# Shaping a nanobody against 6-carboxy-5,6,7,8-tetrahydropterin synthase

The target is 6-carboxy-5,6,7,8-tetrahydropterin synthase, an enzyme from Gammaproteobacteria. The site spans one face of a helix, nearby loops, and a strand leading into the C-terminal tail.

Target sequence: MYSIITKVTYEYAHRLMYHQGKCRHVHGHSGEVTVELTASVLNENGFVMDFNDIKTPLKQWINEHWDHAYLANRHDPLLPTLQANGMKIFIFDAEPSAEVMAAFLYWKINDFITRPEVRVKRVTVRETCTGSASYEPEHH

The binder is a 116-residue nanobody with three variable loops, CDR1 to CDR3.

Starting sequence: QVQLQESGGGLVQAGGSLRLSCVASGRTFNLKDMVWFRQAPGKERKFVAAIYLGATFYAESVKGRFTISRDNAKNTVHLQMNSLKPEDTAVYYCHSWDEVTKEDYWGKGTQVTVSS

Computed backbone of the complex, before any changes:
Amino acid sequence: MYSIITKVTYEYAHRLMYHQGKCRHVHGHSGEVTVELTASVLNENGFVMDFNDIKTPLKQWINEHWDHAYLANRHDPLLPTLQANGMKIFIFDAEPSAEVMAAFLYWKINDFITRPEVRVKRVTVRETCTGSASYEPEHH
Amino acid sequence: QVQLQESGGGLVQAGGSLRLSCVASGRTFNLKDMVWFRQAPGKERKFVAAIYLGATFYAESVKGRFTISRDNAKNTVHLQMNSLKPEDTAVYYCHSWDEVTKEDYWGKGTQVTVSS
């Protein structure tokens, strides 16, 4: 089993509406996503996958959708005001926790993979210095 | 121990609809995600849809046509499949994993066949 790791950074704001502490308020992070890919065999050039074949579409997607955006639960009562003021928004159908963000990227990156021998193993989202969450739905 | 059982597969004409169900039984309280995969003959198993912490996720090929939902009271996940195409023909599997033990669980699958 062979593996590679790639990382992308972005700036975002969110809140967790049902949180009992400070995360209930709008706040921002310098985020970092780490993606681990695995393969059972290497390609013709001796790679799991060319880094640019995953990093470029991931970075482009993040720059378009999450970078400098407010990540929001679709039921967030702030949404009408933010939309009326032309803010950049990305909407989830649940709380935009680090755990939900990691799972979202995991399945999004899975759509970028075109080779059957390559799999997304794990996605980790770091929130600046405070912590991280990982999504790894298959453990074997 | 956890058992997953799929149901609701069958033969349907293109443009039709089916609703799949996956019922979980046993020690289910640590199951956080529920994922649908599908496998066509001679092909790799592919992601279809997932539900995790109330959020839903879809493969691009099914987005807008399929809807995943969860009934926590019944430990059941549904996959509503609309506007079915022949390329949706596959065995559909549900999958979950125990957050604490890290064990993976698979159903035995249910056949969906879409005729042109």
């Amino acid at each position: 089993m062979y593996s590679i790791i790639t990382k992308v950074t972005y700036e975002y704001a969110h809140r967790l509406m049902y949180h009992q502490g400070k995360c209930r308020h709008v706040h921002g992070h310098s985020g970092e996503v780490t993606v681990e890919l695995t393969a059972s065999v290497l390609n013709e050039n001796g790679f799991v996958m060319d880094f640019n074949d995953i990093k470029t579409p991931l970075k482009q997607w993040i720059n378009e959708h999450w970078d400098h955006a407010y990540l929001a639960n679709r039921h967030d009562p702030l949404l009408p005001t933010l939309q009326a003021n032309g803010m950049k928004i990305f909407i989830f159908d649940a709380e935009p926790s680090a755990e939900v963000m990691a799972a979202f990227l995991y399945w999004k990156i899975n759509d970028f993979i075109t080779r059957p021998e390559v799999r997304v193993k794990r996605v980790t989202v770091r929130e600046t210095c405070t912590g991280s969450a990982s999504y790894e739905p298959e453990h074997h | 121990q956890v058992q997953l059982q799929e149901s609701g597969g069958g033969l349907v004409q293109a443009g039709g609809s089916l609703r799949l169900s996956c019922v979980a039984s046993g020690r289910t309280f640590n199951l956080k995600d529920m994922v649908w995969f599908r496998q066509a003959p001679g092909k790799e198993r592919k992601f279809v849809a997932a539900i995790y912490l109330g959020a839903t996720f879809y493969a691009e090929s099914v987005k807008g046509r399929f809807t995943i939902s969860r009934d926590n009271a019944k430990n059941t996940v549904h996959l509503q499949m609309n506007s079915l195409k022949p390329e949706d023909t596959a065995v559909y599997y549900c999958h979950s994993w125990d957050e604490v033990t890290k064990e993976d669980y698979w159903g035995k699958g249910t056949q969906v066949t879409v005729s042109s």

Numbering runs sequentially along each chain and follows no antibody scheme. Nothing here is measured: structures and binding outcomes alike are predictions. Each mutant is made from, and compared with, the best design so far, called the template.

## CDR2 on the helix, CDR3 on the tail

The binder's A59, in CDR2, only grazes target D111. In what direction, if any, would A59->L move predicted binding?

Steeply downward. The mutant has no reliable modelled placement on the target, so its contacts cannot be read. Leucine may be too bulky and greasy to sit beside a charged aspartate.

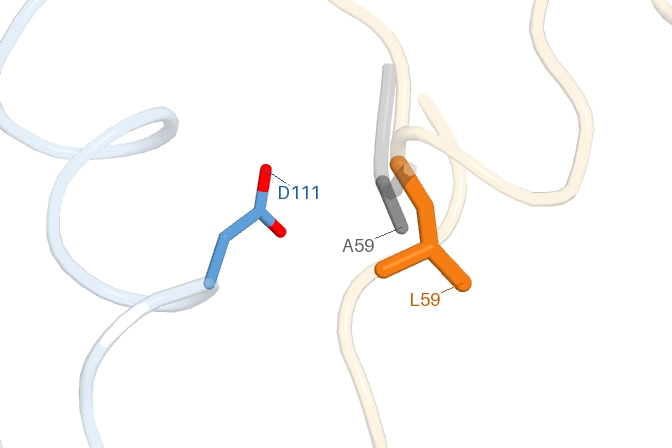
A59->L is shown beside target D111, with the old side chain gray, the new one orange and target residues blue. These views use one predicted model apiece and draw its polar contacts as dashes; some don't hold up in repeat predictions, and the text doesn't count them.

In CDR3, W97 rests against target P137 and H139. If the binder carried W97->Y, would its binding get stronger?

No, predicted binding stays about the same, and the template is kept. Tyrosine still meets target H139 but lets go of P137, which suggests that tryptophan's extra reach brings little net benefit.

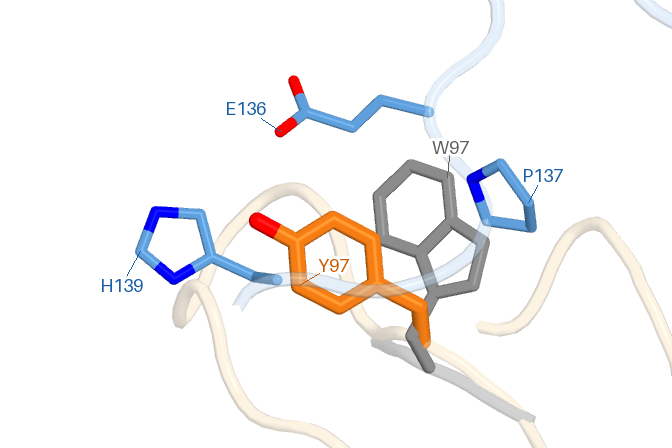
W97->Y is shown with target E136, P137 and H139.

The binder's A55, in CDR2, lies against target V100, while its W97 meets target P137 and H139. Is the interaction likely to be reinforced by A55->Y with W97->H?

No, it is predicted to be badly undermined, and no dependable complex emerges. Tyrosine could crowd the space that alanine fills, but this pair alone cannot show which mutation is responsible.

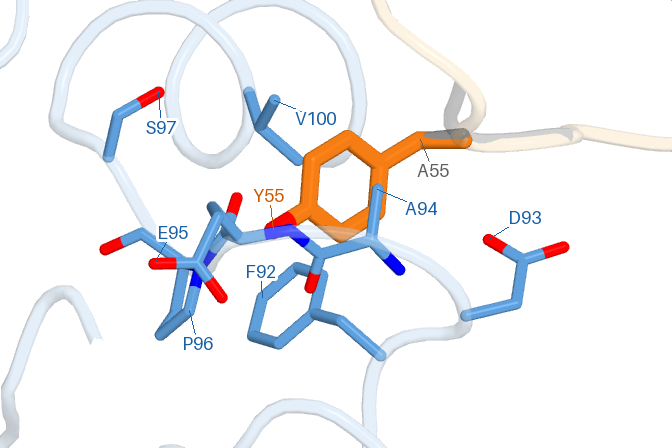
A55->Y, laid onto the template's pose, is shown with target F92 through S97 and V100.

The binder's Y52, in CDR2, touches target E99, A103 and Y135, and its D104, in CDR3, hydrogen-bonds to the backbone of target H139. If we introduce Y52->R and D104->Q, does binding go down?

Yes, predicted binding drops. Arginine touches only target Y135, and glutamine bonds to the backbone of target P137 instead. Binder D33 and W97 gain packing against target Y135, but binder L53 leaves target E99 and V100. A looser hold on the helix may explain the drop, though neither mutation is tested alone.

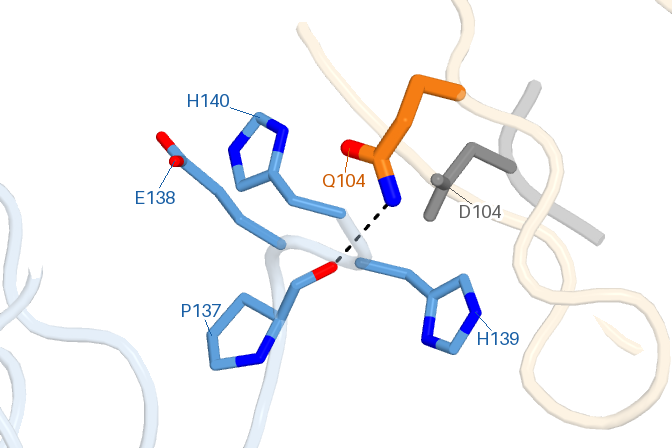
D104->Q is shown with target P137, E138, H139 and H140.

## The hydrophobic face of the helix

V35 in CDR1 sits against target W107, and K102 in CDR3 leans on target H139. Which way, if at all, would V35->Y with K102->T move binding?

Sharply downward, in the prediction, with no settled arrangement of the two proteins. Tyrosine may not fit beside the target's large tryptophan, and threonine may fall short of the tail. Either or both could matter.

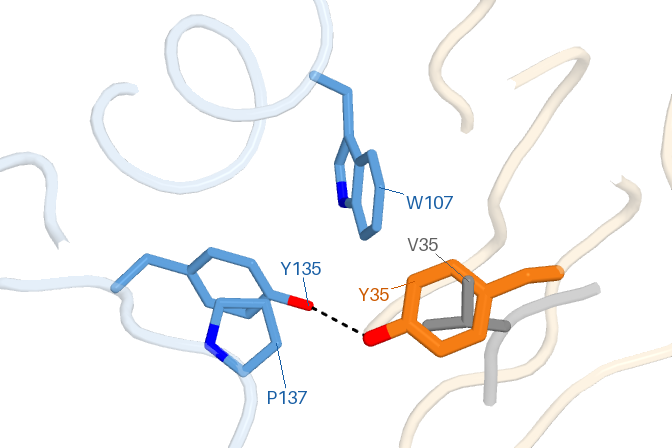
V35->Y is shown with target W107, Y135 and P137.

L53 in CDR2 nestles against target E99 and V100. Would a binder carrying L53->F bind more strongly?

No, it is predicted to bind far more weakly, and it cannot be placed with any certainty. Both side chains are hydrophobic, so shape is the likely problem: a broad, rigid ring may not fit where leucine does. The starting design remains the template.

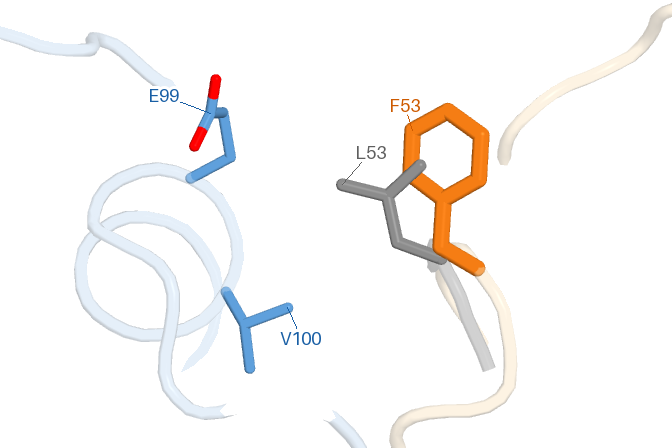
L53->F is shown with target E99 and V100.

## CDR1, CDR2 and the target's aromatic residues

In CDR1, F29 makes no lasting contact with the target, and D33 hydrogen-bonds to target Y135. Are F29->S and D33->S likely to reinforce the interaction?

Yes, it is predicted to be reinforced, and this mutant becomes the template. Binder S29 also lacks a stable contact, while S33 keeps the bond to target Y135. Serine may supply that bond without the cost of partly burying a charge, or losing phenylalanine may let the loop settle differently. The credit belongs to the pair.

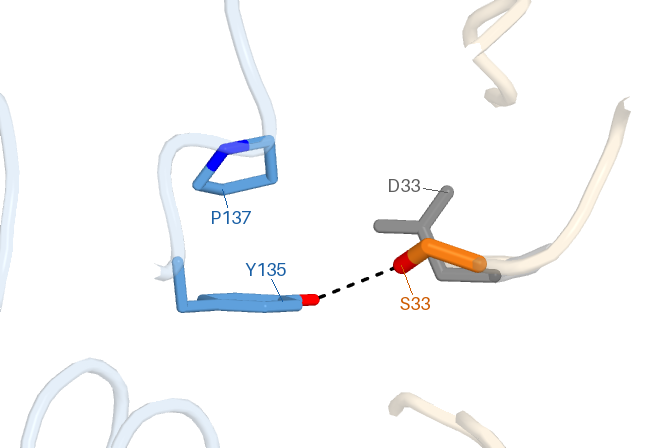
D33->S is shown with target Y135 and P137.

N30, also in CDR1, has no persistent partner on the target. So if we introduce N30->G, does binding go down?

Yes, computed binding falls. Glycine finds no partner either, and over in CDR3, K102 loses its packing with target H139 and D104 with target E138. Glycine might loosen the loop, but the local contacts do not explain the result.

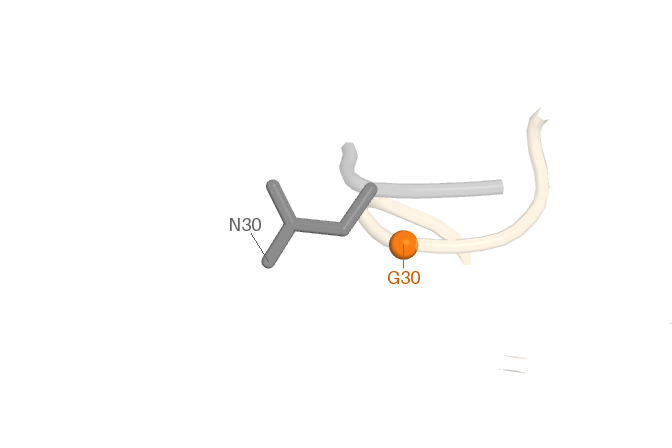
N30->G is shown with no target residue close enough to draw.

A50 in CDR2 is tucked against target W107. In what direction would A50->L shift binding, if any?

Far downward, by prediction, leaving no trustworthy bound structure. Alanine's methyl group probably fills the available room already, so leucine would push the surfaces apart.

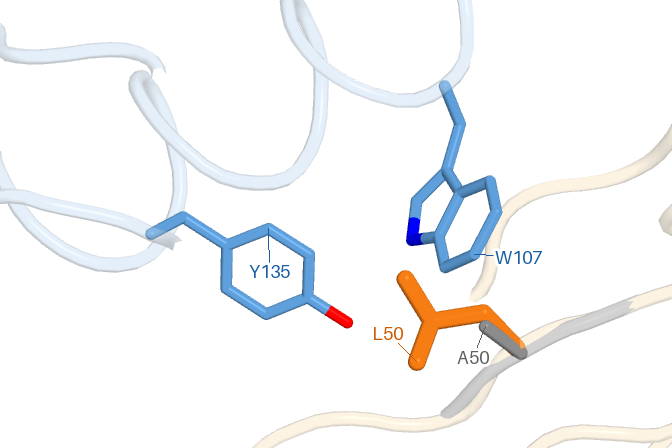
A50->L, laid onto the template's pose, is shown with target W107 and Y135.

The template's S33 hydrogen-bonds to target Y135. If the binder carried S33->T, would binding strengthen?

No, it is expected to stay about the same, and serine is kept. Threonine's hydroxyl can serve the same purpose, and the bond survives. Binder W97, K102 and D104 lose contacts with target H139 at no evident cost, a warning against reading too much into any one contact.

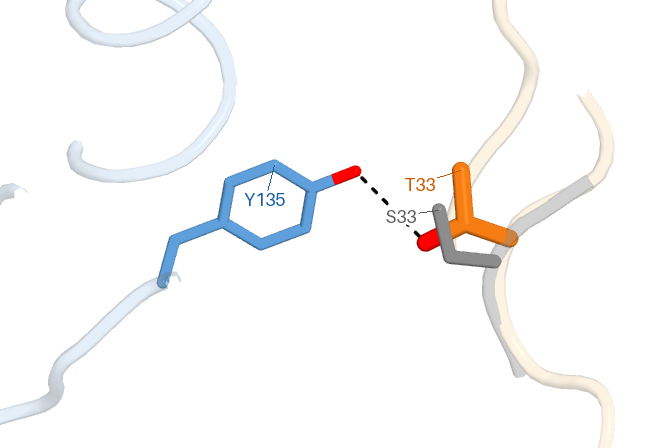
S33->T is shown with target Y135.

## Along the C-terminal tail

The binder's L53 touches target E99 and V100, while its D104 lies against target E138 and H139 and bonds to the latter's backbone. Is the interaction likely to be reinforced by L53->A with D104->F?

No, the prediction has it severely undermined. Alanine merely brushes target A94 and V100, phenylalanine retains only target E138, and binder W97 and K102 come away from target H139. The loss could arise at the helix, the tail or both.

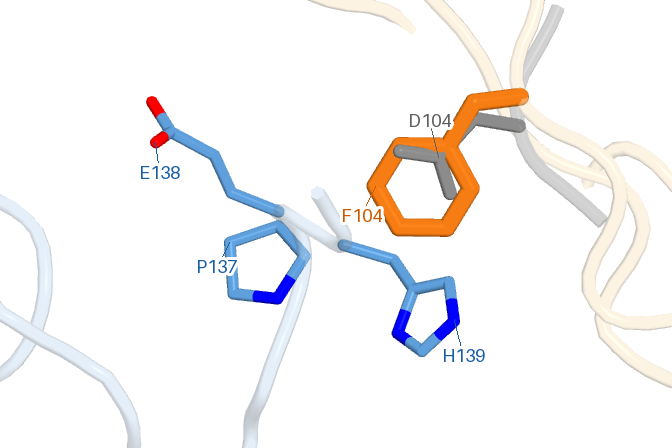
D104->F is shown with target P137, E138 and H139.

The binder's W97 still presses on target P137 and H139. If we introduce W97->G, does binding go down?

No, predicted binding goes up greatly, and this mutant becomes the template. Glycine hardly reaches those residues, but other contacts form. Binder S33 now packs against target Y135, binder H95 meets target E138, and the backbone of binder D98 hydrogen-bonds to target H139. Removing the bulky ring, perhaps helped by glycine's flexibility, seems to let CDR3 fit more closely around the tail.

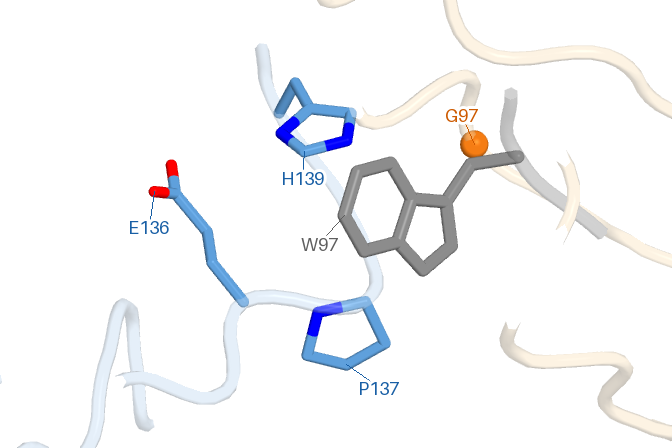
W97->G is shown with target E136, P137 and H139.

The template's S33 bonds to and rests against target Y135, and its G97 skims target P137 and H139. Which way, if either, would S33->I with G97->D move binding?

Strongly downward in the model, which finds no convincing complex. Isoleucine has no hydroxyl for the hydrogen bond, and aspartate adds bulk and negative charge near target E136 and E138. Either could account for the loss.

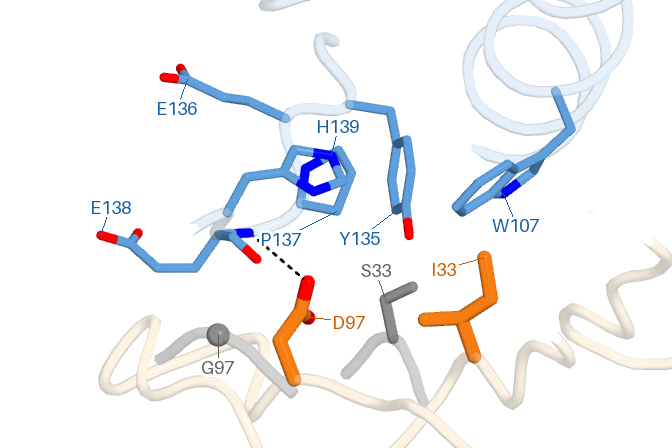
S33->I and G97->D are shown with target W107 and Y135 through H139.

## The start of the helix and the tip of the tail

The binder's L53 contacts target E99 and V100. Its D104 lies against target E138 and H139, and now hydrogen-bonds to the backbone of H139 and H140 and the side chain of H140. With L53->I and D104->F, would binding get stronger?

No, it is predicted to weaken greatly. Isoleucine keeps only target V100. Phenylalanine spreads over target P137, E138 and H139 without aspartate's hydrogen bonds, and binder D98 and K102 lose target H139. Framework F37 gains contact with target W107 and E138, but the added packing apparently cannot make up for what the pair removes.

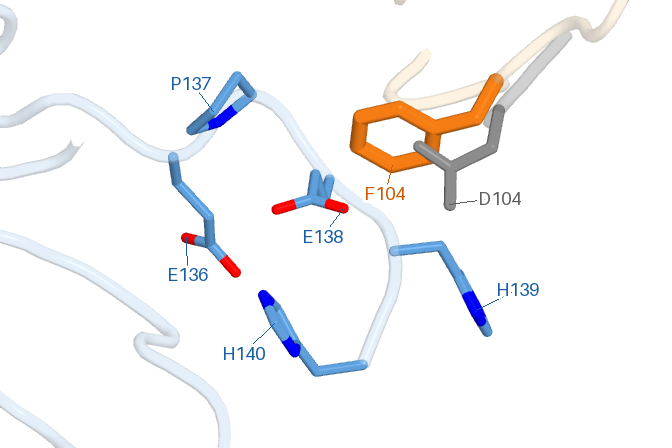
D104->F is shown with target E136 through H140.

Is the interaction likely to be reinforced by L53->V, where the binder's leucine meets target E99 and V100?

No, it is expected to be heavily undermined, and the mutant's position on the target becomes uncertain. Valine is shorter and branches closer to the backbone. Taken with the phenylalanine result, this suggests a need for leucine's particular length and shape.

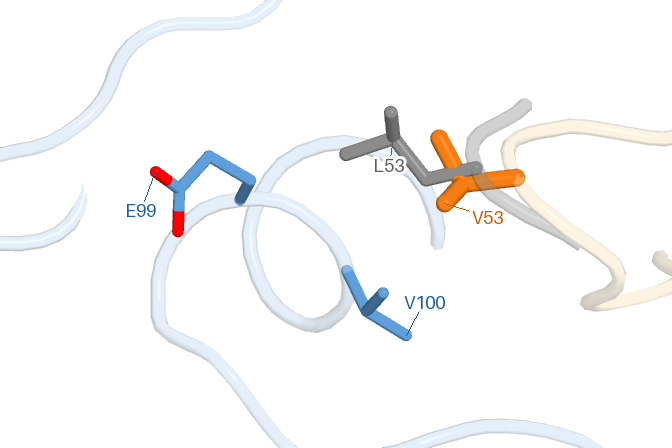
L53->V is shown with target E99 and V100.

The binder's A55 sits against target V100. If we introduce A55->Y by itself, does binding go down?

Yes, predicted binding drops steeply, with no credible bound arrangement. Tyrosine probably lacks room between the helix and the preceding loop. This mutation could therefore explain the earlier loss alongside W97->H, whose own effect stays unknown.

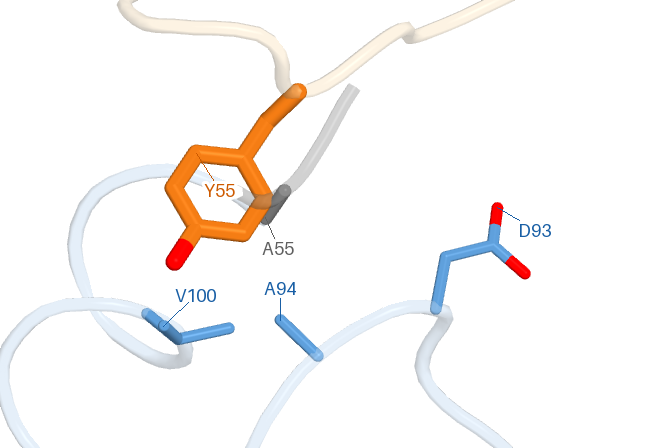
A55->Y is shown with target D93, A94 and V100.

## The whole interface

The best design carries F29->S, D33->S and W97->G. It is predicted to bind far better than the start, and its interface is modelled with confidence.

Final sequence: QVQLQESGGGLVQAGGSLRLSCVASGRTSNLKSMVWFRQAPGKERKFVAAIYLGATFYAESVKGRFTISRDNAKNTVHLQMNSLKPEDTAVYYCHSGDEVTKEDYWGKGTQVTVSS

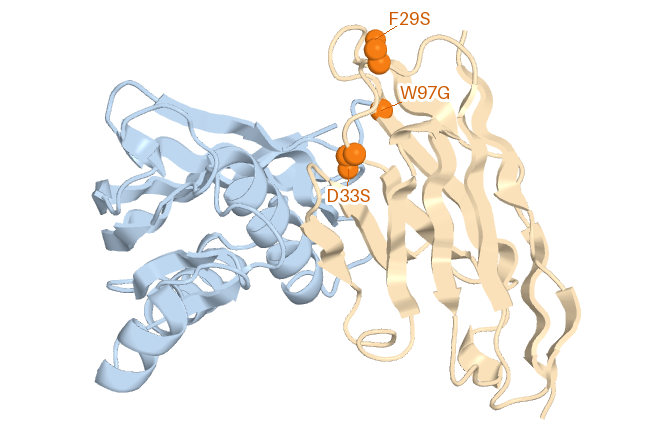
The final complex is shown with the target pale blue, the binder pale orange and side chains that differ from the start as orange spheres.

On the target's helix, the predictions favor a closely fitted hydrophobic surface. Binder V35, F47, A50 and F57 surround target W107, while binder Y52, L53 and A55 cover target E99, V100 and A103. They favor leucine at binder position 53 and alanine at 50, 55 and 59, where the larger replacements all fare poorly.

At the strand and tail, the predictions favor a small hydroxyl-bearing residue at binder position 33, facing target Y135, and glycine at binder position 97. The best design also retains D104 for its hydrogen bonds to the tail, although that position is only ever mutated alongside another. The changes they argue against are added bulk facing the helix, a reshaped side chain at binder position 53, and glycine in place of the binder's N30.